# Binder Edits on a Four Helix Bundle Protein

The target is a four helix bundle protein from the Bacteroidota/Chlorobiota group.

Target sequence: MSDLRDRTKRFALNVVHFCKTLPDTAECRVIRDQLLRSATSVGANYRAACHARSRKDFIAKLALVEEEADESQFWLELLDELDIGASDAGTELRNEAHQLASMIVASKKTARKNR

Starting binder sequence: QKPPKSIEELMEAVKKYREELNAVLAAPAAGILDDDDDDDDVDDALSNYARPRSELRLKMRALVRSYFLLRRR

Backbone model:
């Protein structure tokens, strides 16, 4: 439980740090700004899910977290396709985004079954 | 929709897609807070709003990806 809250927050912070290392070009800025938005949204929406008013609200917020994690993965993949950013850090973040999305899917499935 | 011809046009197009996405995100929150509702109703509402969000995200992603790949040689 708190592990996923910590991991989504850490993911957002690690993306912020990764984005600081990217070239300050106009084209990189477009992708960087979208990645920053989606990654910080993962952390913020998961935190909101932890304060959900009902099980239905919890599931709805997890759906948003899943979408933002998938979008984060897309932007990281695009940076990789364009050969922008440190390869090791980008790969670690892509893997984490994938794992977080999988854990969110599992959490939604459990929440639906528990009522 | 017209392909952006410059990075500035691309940035503006992304901003417009993001604004549309934000509008779609606001709609479902208004109706899904009642503990008395059936869980199937929540799933239906999530699908009805998730699909338009997914379509908008795909269009924005395709626009951005196409811009960069067409300009690489």
């Amino acid at each position: 439980m708190s592990d996923l809250r910590d991991r989504t927050k850490r993911f957002a912070l690690n993306v912020v740090h990764f984005c600081k290392t990217l070239p300050d070009t106009a084209e990189c800025r477009v992708i960087r700004d979208q990645l920053l938005r989606s990654a910080t949204s993962v952390g913020a929406n998961y935190r909101a899910a932890c304060h959900a008013r009902s099980r239905k609200d919890f599931i709805a917020k997890l759906a948003l977290v899943e979408e933002e994690a998938d979008e984060s993965q897309f932007w990281l993949e695009l940076l990789d396709e364009l050969d922008i950013g440190a390869s090791d850090a980008g790969t670690e973040l892509r893997n984490e985004a994938h794992q977080l999305a999988s854990m969110i899917v599992a959490s939604k499935k459990t929440a639906r079954k528990n009522r | 929709q017209k392909p952006p011809k410059s990075i500035e046009e691309l940035m503006e197009a992304v901003k417009k897609y993001r604004e549309e996405l934000n509008a779609v995100l606001a709609a479902p929150a208004a109706g899904i807070l009642d503990d008395d509702d059936d869980d199937d109703d929540v799933d239906d509402a999530l699908s009805n709003y998730a699909r338009p969000r997914s379509e908008l995200r795909l269009k924005m992603r395709a626009l951005v990806r196409s811009y960069f790949l067409l300009r690489r040689r």

Every structure and outcome here is a model's prediction rather than a measurement, so real binding may differ.

## D to E at positions 35 and 37

Both edits sit in the binder's loop between its two helices. The variant ranks about level with the running best, here the starting design, which therefore stays in place. D35 only grazes the target's S54 and K56, while E35 makes a backbone H-bond to K56. Position 37 keeps its backbone H-bond to K56 but loses its packing there. Glutamate carries the same negative charge as aspartate on a slightly longer side chain, which probably explains why so little changes beside a lysine.

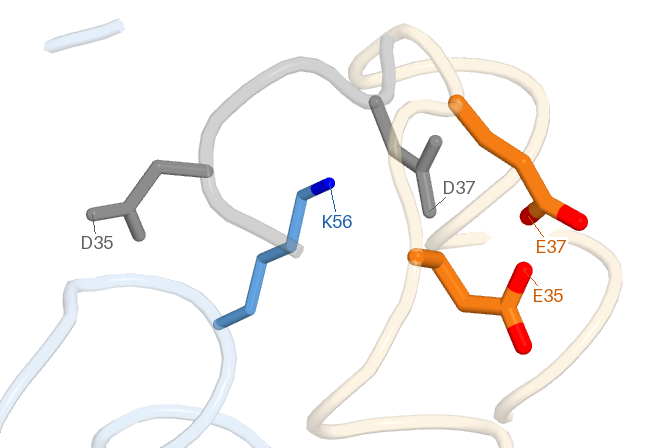
The edits D35E and D37E near the target's K56, with the old side chains in gray, the new ones in orange and the target's residues in blue. The close-ups each come from a single predicted structure, whose polar contacts are dashed; the text counts only contacts that most of the models share.

## V to I at position 42, A to R at position 50, R to K at position 65

All three edits fall on the binder's helix 2. The modelled interface improves, and the three edits are carried forward together. K65 keeps the salt bridge to the target's E81 and the packing on L78, though it gives up F74. I42 moves from K56 to R112, and R50 finds no steady partner. The pose also shifts, letting the binder's Y17 H-bond to E71 and pack on W75. Lysine's positive charge plausibly suits E81 as arginine's did, but the gain can't be assigned to any one edit.

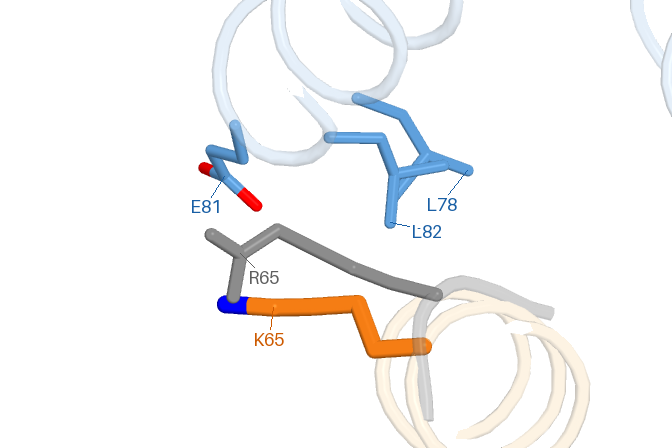
The edit R65K beside the target's L78, E81 and L82.

## N to D at position 22, R to L at position 71

Position 22 is on helix 1 and position 71 near the end of helix 2. This variant is a poorer predicted binder than the running best, and neither edit is kept. Residue 22 has no steady target contact before or after. R71 packs on the target's E27 and forms a salt bridge with it; L71 keeps only the packing, since leucine has no charge to offer. Whether that loss drives the result is unclear, because the pose shifts too and Y17 loses its packing on W75.

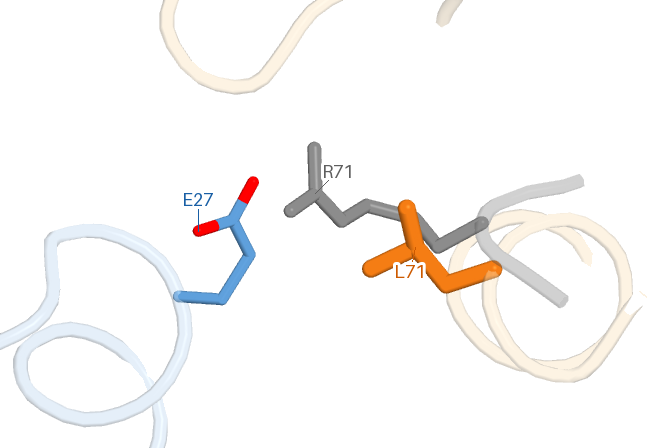
The edit R71L beside the target's E27.

## R to D at position 18, D to Q at position 36, R to M at position 57

These edits touch helix 1, the loop and helix 2 in turn. The variant is predicted to bind far worse and is set aside. R18 had an H-bond to the target's Q34 and a salt bridge with E71; D18 pairs with R37 instead. Q36 loses a salt bridge with R115. M57 keeps only packing on E71, where R57 had salt bridges with E67, D70 and E71. Losing two positive charges next to an acidic patch is a likely cause. New salt bridges from the binder's R50, R53 and R61 don't make up for it.

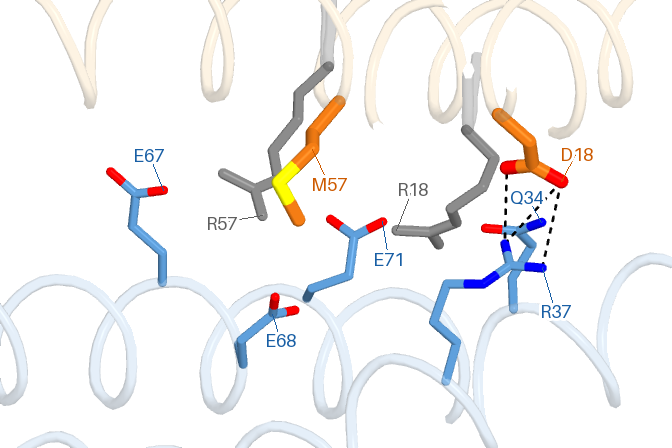
The edits R57M and R18D near the target's Q34, R37, E67, E68 and E71.

## Y to F at position 17, N to D at position 22

Both positions are on helix 1. The modelled interface deteriorates sharply, and the running best stands. F17 still packs on the target's W75 but loses the H-bond to E71, as phenylalanine lacks tyrosine's hydroxyl. That loss may well matter, yet D22 came with it, and residue 22 again touches nothing steadily. Elsewhere, the binder's D35 loses its contacts with R55, and R57 its salt bridge with E71.

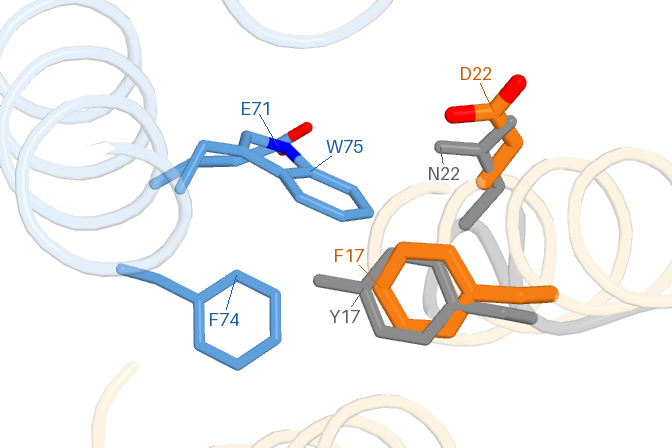
The edits Y17F and N22D near the target's E71, F74 and W75.

## L to G at position 25, D to W at position 36, R to F at position 57

Here one edit lands on each helix and one in the loop. The variant ranks about the same as the running best, so nothing is carried forward. G25 no longer packs on the target's E67. W36 swaps a salt bridge with R115 for a backbone H-bond to K56. F57 keeps packing on E71 but loses every salt bridge R57 had. On contacts alone a drop might be expected. The pose shifts, however, and new packing by the binder's A26 on L64 and P28 on A60 may offset the losses.

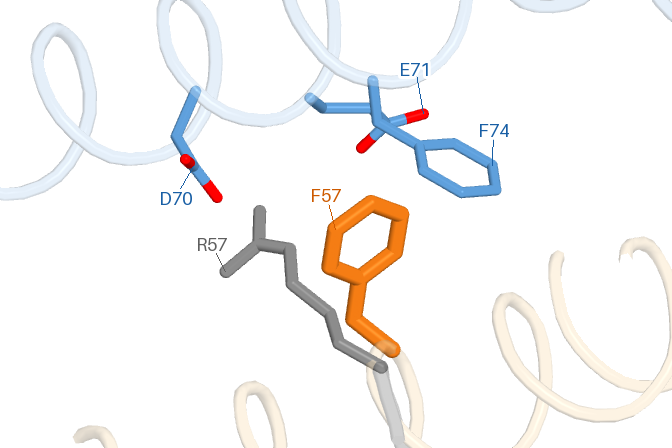
The edit R57F near the target's D70, E71 and F74.

## I to F at position 7, R to I at position 72

Position 7 is near the start of helix 1, position 72 near the end of helix 2. This variant ranks far worse and is dropped. F7 still packs on the target's A26 but trades E27 for V30. I72 loses R72's faint touch on L82. With the shifted pose, Y17 loses both E71 and W75, while D43 gains a salt bridge with R112. Phenylalanine's extra bulk may be what disturbs the fit, though the second edit clouds the picture.

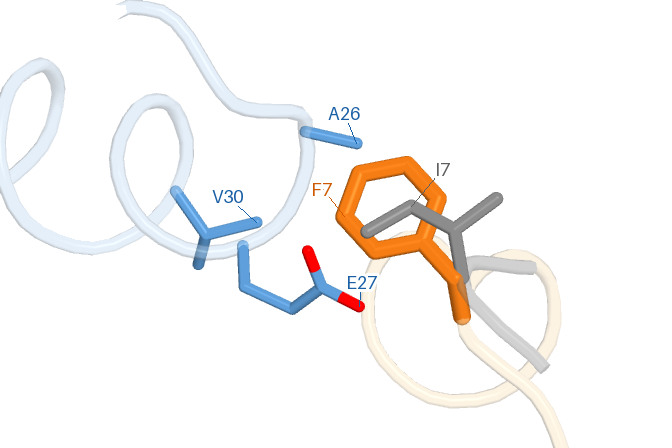
The edit I7F near the target's A26, E27 and V30.

## D to A at position 36, R to N at position 53, Y to H at position 67

The first edit is in the loop, the others on helix 2. Predicted binding is far worse, and the running best remains. A36 loses the salt bridge with the target's R115. N53 makes an H-bond to E67, where R53 had salt bridges with both E67 and D70. H67 replaces packing on E27 with an H-bond. The likeliest weakness is lost charge pairing, since alanine and asparagine are both neutral.

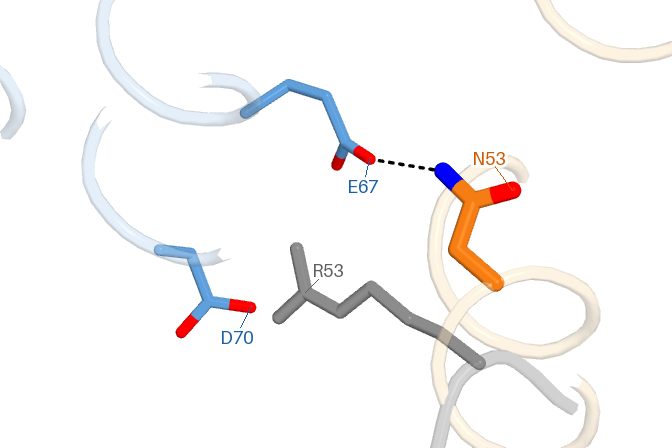
The edit R53N near the target's E67 and D70.

## Y to F at position 17, R to P at position 18

These neighbors lie mid-helix on helix 1. The variant is a far poorer predicted binder, and neither edit survives. F17 packs on the target's F74 and W75 but again lacks the H-bond to E71. P18 merely brushes Q34 and E71, where R18 had an H-bond and a salt bridge. Proline has no charge to pair with E71, a probable contributor, but the two edits can't be separated.

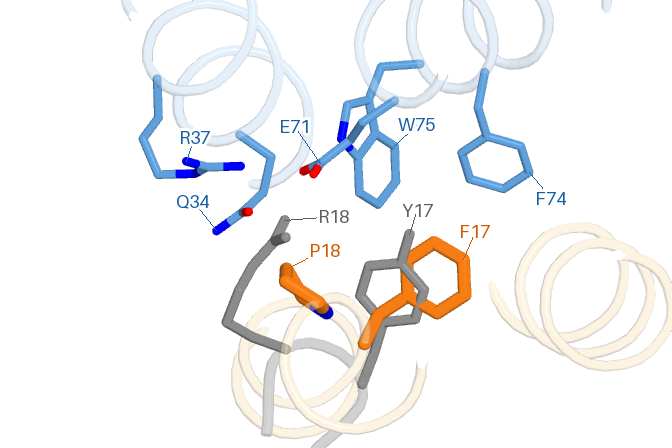
The edits R18P and Y17F near the target's Q34, R37, E71, F74 and W75.

## L to I at position 10, R to I at position 53

Position 10 is on helix 1, position 53 on helix 2. The variant ranks worse than the running best, which is retained. I10 packs on the target's V30 just as L10 did. I53, by contrast, only skims E67 after R53's salt bridges with E67 and D70. An uncharged side chain facing two acids is the more plausible source of the loss.

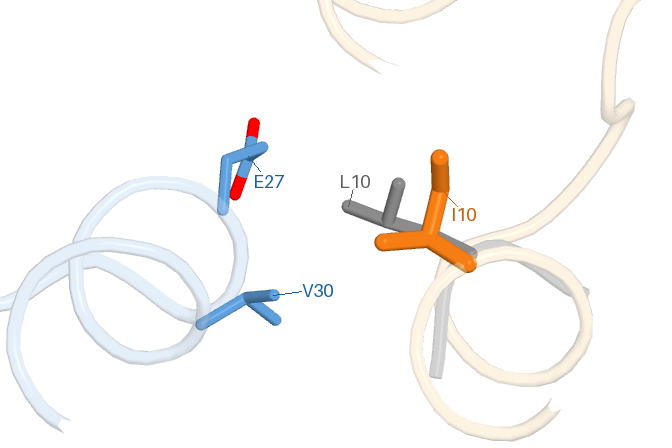
The edit L10I near the target's E27 and V30.

## R to K at position 18, R to S at position 57

One edit is on each helix. The modelled interface is much worse, and the running best is unchanged. K18 keeps everything R18 had: the H-bond to the target's Q34, the salt bridge with E71 and the awkward closeness to R37's like charge. S57 has no steady contact at all. Serine is short and neutral, so the lost pairing with E67, D70 and E71 is the more likely cause.

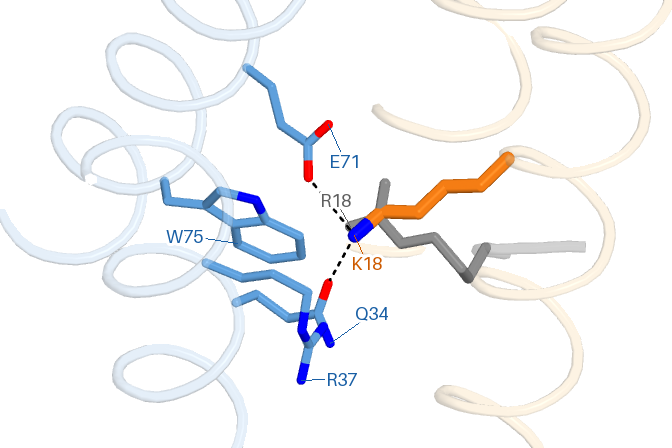
The edit R18K near the target's Q34, R37, E71 and W75.

## D to L at position 36, D to E at position 39, K to L at position 65

The first edit is in the loop, the other two on helix 2. This variant is predicted to bind worse and goes no further. L36 exchanges a salt bridge with the target's R115 for a backbone H-bond to K56. E39 loses its salt bridge with K113. L65 packs on F74 but gives up L78 and the salt bridge with E81. Leucine's lack of charge at two of these positions probably hurts, though the shifted pose also costs Y17 its contacts.

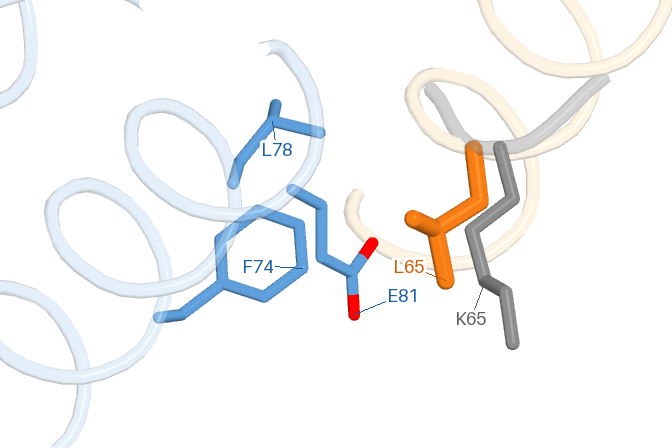
The edit K65L near the target's F74, L78 and E81.

## P to M at position 28, R to L at position 71

Position 28 is toward the end of helix 1, position 71 toward the end of helix 2. The variant ranks far better, and both edits enter the running best. P28 had no steady contact; M28 packs on the target's A63. L71 keeps its packing on E27 without the salt bridge. The binder's I32 newly packs on K56 and I59. Methionine's longer hydrophobic side chain plausibly helps here. L71 did poorly alongside D22, so its partner seems to matter, but its own share is unknown.

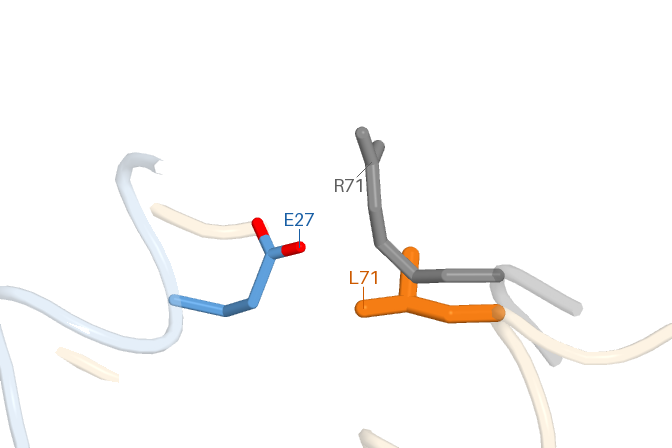
The edit R71L beside the target's E27.

## K to R at position 16, N to D at position 22, L to V at position 33

All three edits are on helix 1. Predicted binding is far worse, and none is adopted. Positions 16 and 22 have no steady contact before or after. L33 packs on the target's K56, D57 and A60, whereas V33 holds nothing steadily, perhaps because valine is shorter. The neighboring D34 also loses its backbone H-bond to K56.

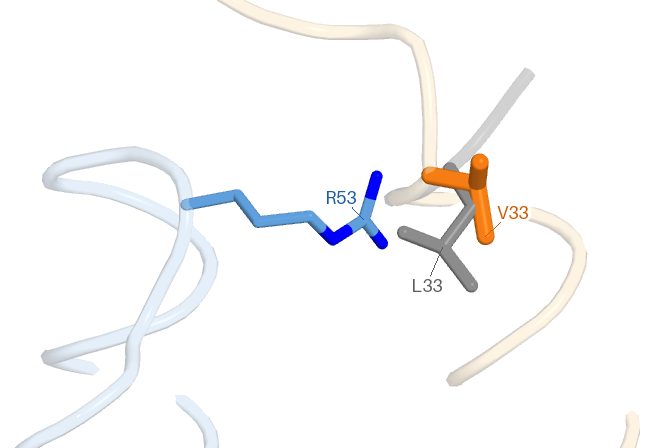
The edit L33V near the target's R53.

## D to S at position 36, R to Y at position 57

The edits are in the loop and on helix 2. The variant ranks worse, leaving the running best as it was. S36 gains a backbone H-bond to the target's K56. Y57 H-bonds to E67 and E71 and packs on E71 and F74, but loses the salt bridges with E67 and D70. Tyrosine is polar yet neutral, which may make it a weaker match for this acidic surface. Y17 also loses E71.

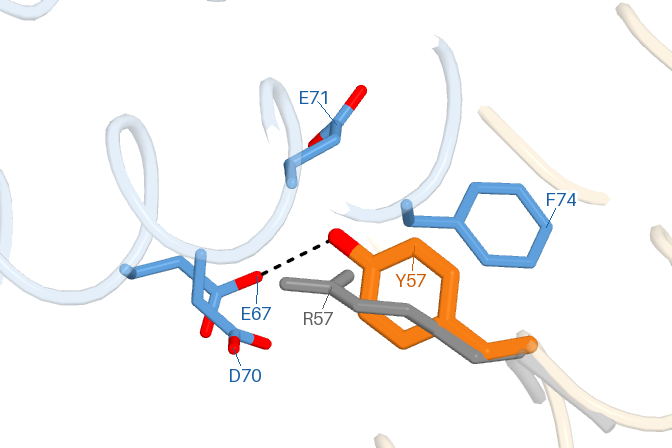
The edit R57Y near the target's E67, D70, E71 and F74.

## D to E at position 41, R to Y at position 57

Both edits are on helix 2. Again the variant is a poorer predicted binder, and it is not kept. Residue 41 has no steady contact in either form. Y57 behaves much as before, with H-bonds to the target's E67 and E71 in place of R57's salt bridges. The same loss beside a different partner adds suspicion to Y57 without isolating it.

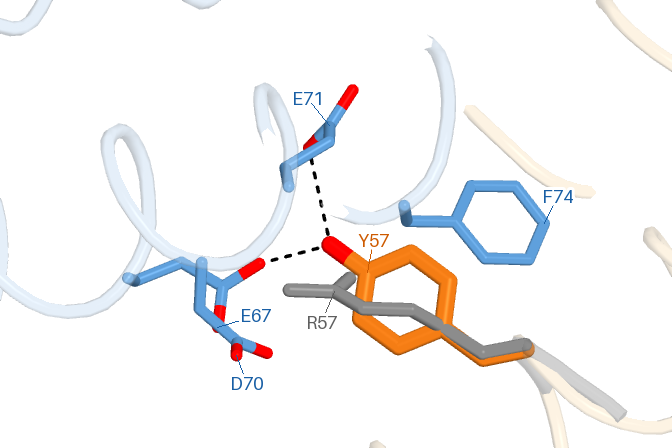
The edit R57Y near the target's E67, D70, E71 and F74, with D41E as its partner.

## K to H at position 65, R to L at position 72

Both edits are on helix 2. The modelled interface deteriorates badly, and the running best holds. H65 makes an H-bond to the target's E81 but loses the salt bridge and the packing on L78. L72 packs on L82, replacing the H-bond from R72's side chain to L82's backbone. Losing lysine's full charge opposite E81 is one likely factor. The shifted pose also costs Y17 its hold on E71.

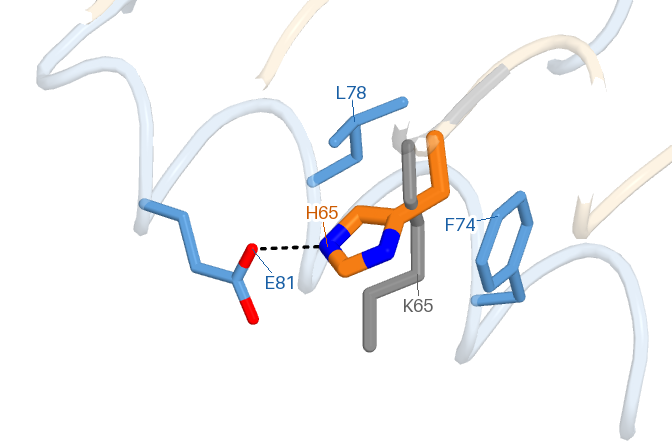
The edit K65H near the target's F74, L78 and E81.

## I to F at position 7, D to M at position 39

One edit is on each helix. The variant is predicted to bind far worse and is discarded. F7 again trades the target's E27 for V30 while keeping A26. M39 packs on R112 but loses the salt bridges with R55 and R115, because methionine is uncharged. Either edit could be responsible. M28 also loses A63.

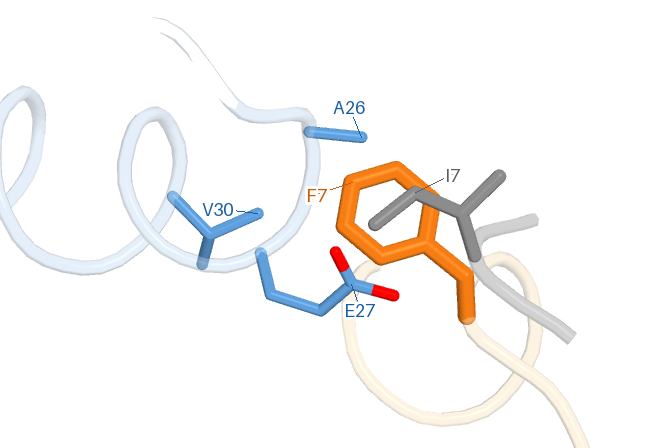
The edit I7F near the target's A26, E27 and V30, with D39M as its partner.

## The best design

The overall best carries I42, R50, K65, M28 and L71, and it is predicted to bind far better than the starting design.

Final binder sequence: QKPPKSIEELMEAVKKYREELNAVLAAMAAGILDDDDDDDDIDDALSNYRRPRSELRLKMRALVKSYFLLLRR

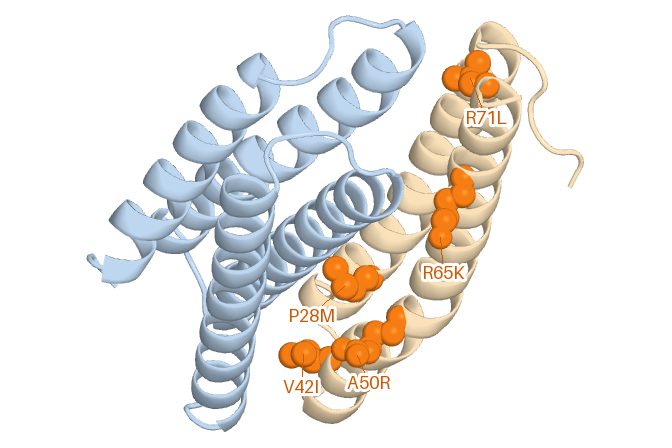
The whole final complex, with the target in pale blue, the binder in pale orange and the side chains that differ from the start as orange spheres.

## What this target wants from a binder

The predictions favor matching charge to each face of the target. Its acidic stretch, E67, D70, E71 and E81, calls for positive side chains at binder positions 18, 53, 57 and 65. Neutral replacements at 53 and 65 all came in variants that ranked lower. At 57 most did too, although F57 held level in one combination. Lysine serves at 65 and keeps the contacts at 18.

The basic residues R55, K56, R112 and R115 favor acids at 39 and 43. Even glutamate at 39 came with a loss, though never alone. The loop tolerates glutamate at 35 and 37.

Apolar side chains suit positions 7, 10, 28, 32 and 33, with I7 and L33 looking sensitive to size. Y17 appears to need its hydroxyl. D22 is best avoided, though its contacts don't explain why. Since most edits came in groups, these remain leanings to test one at a time.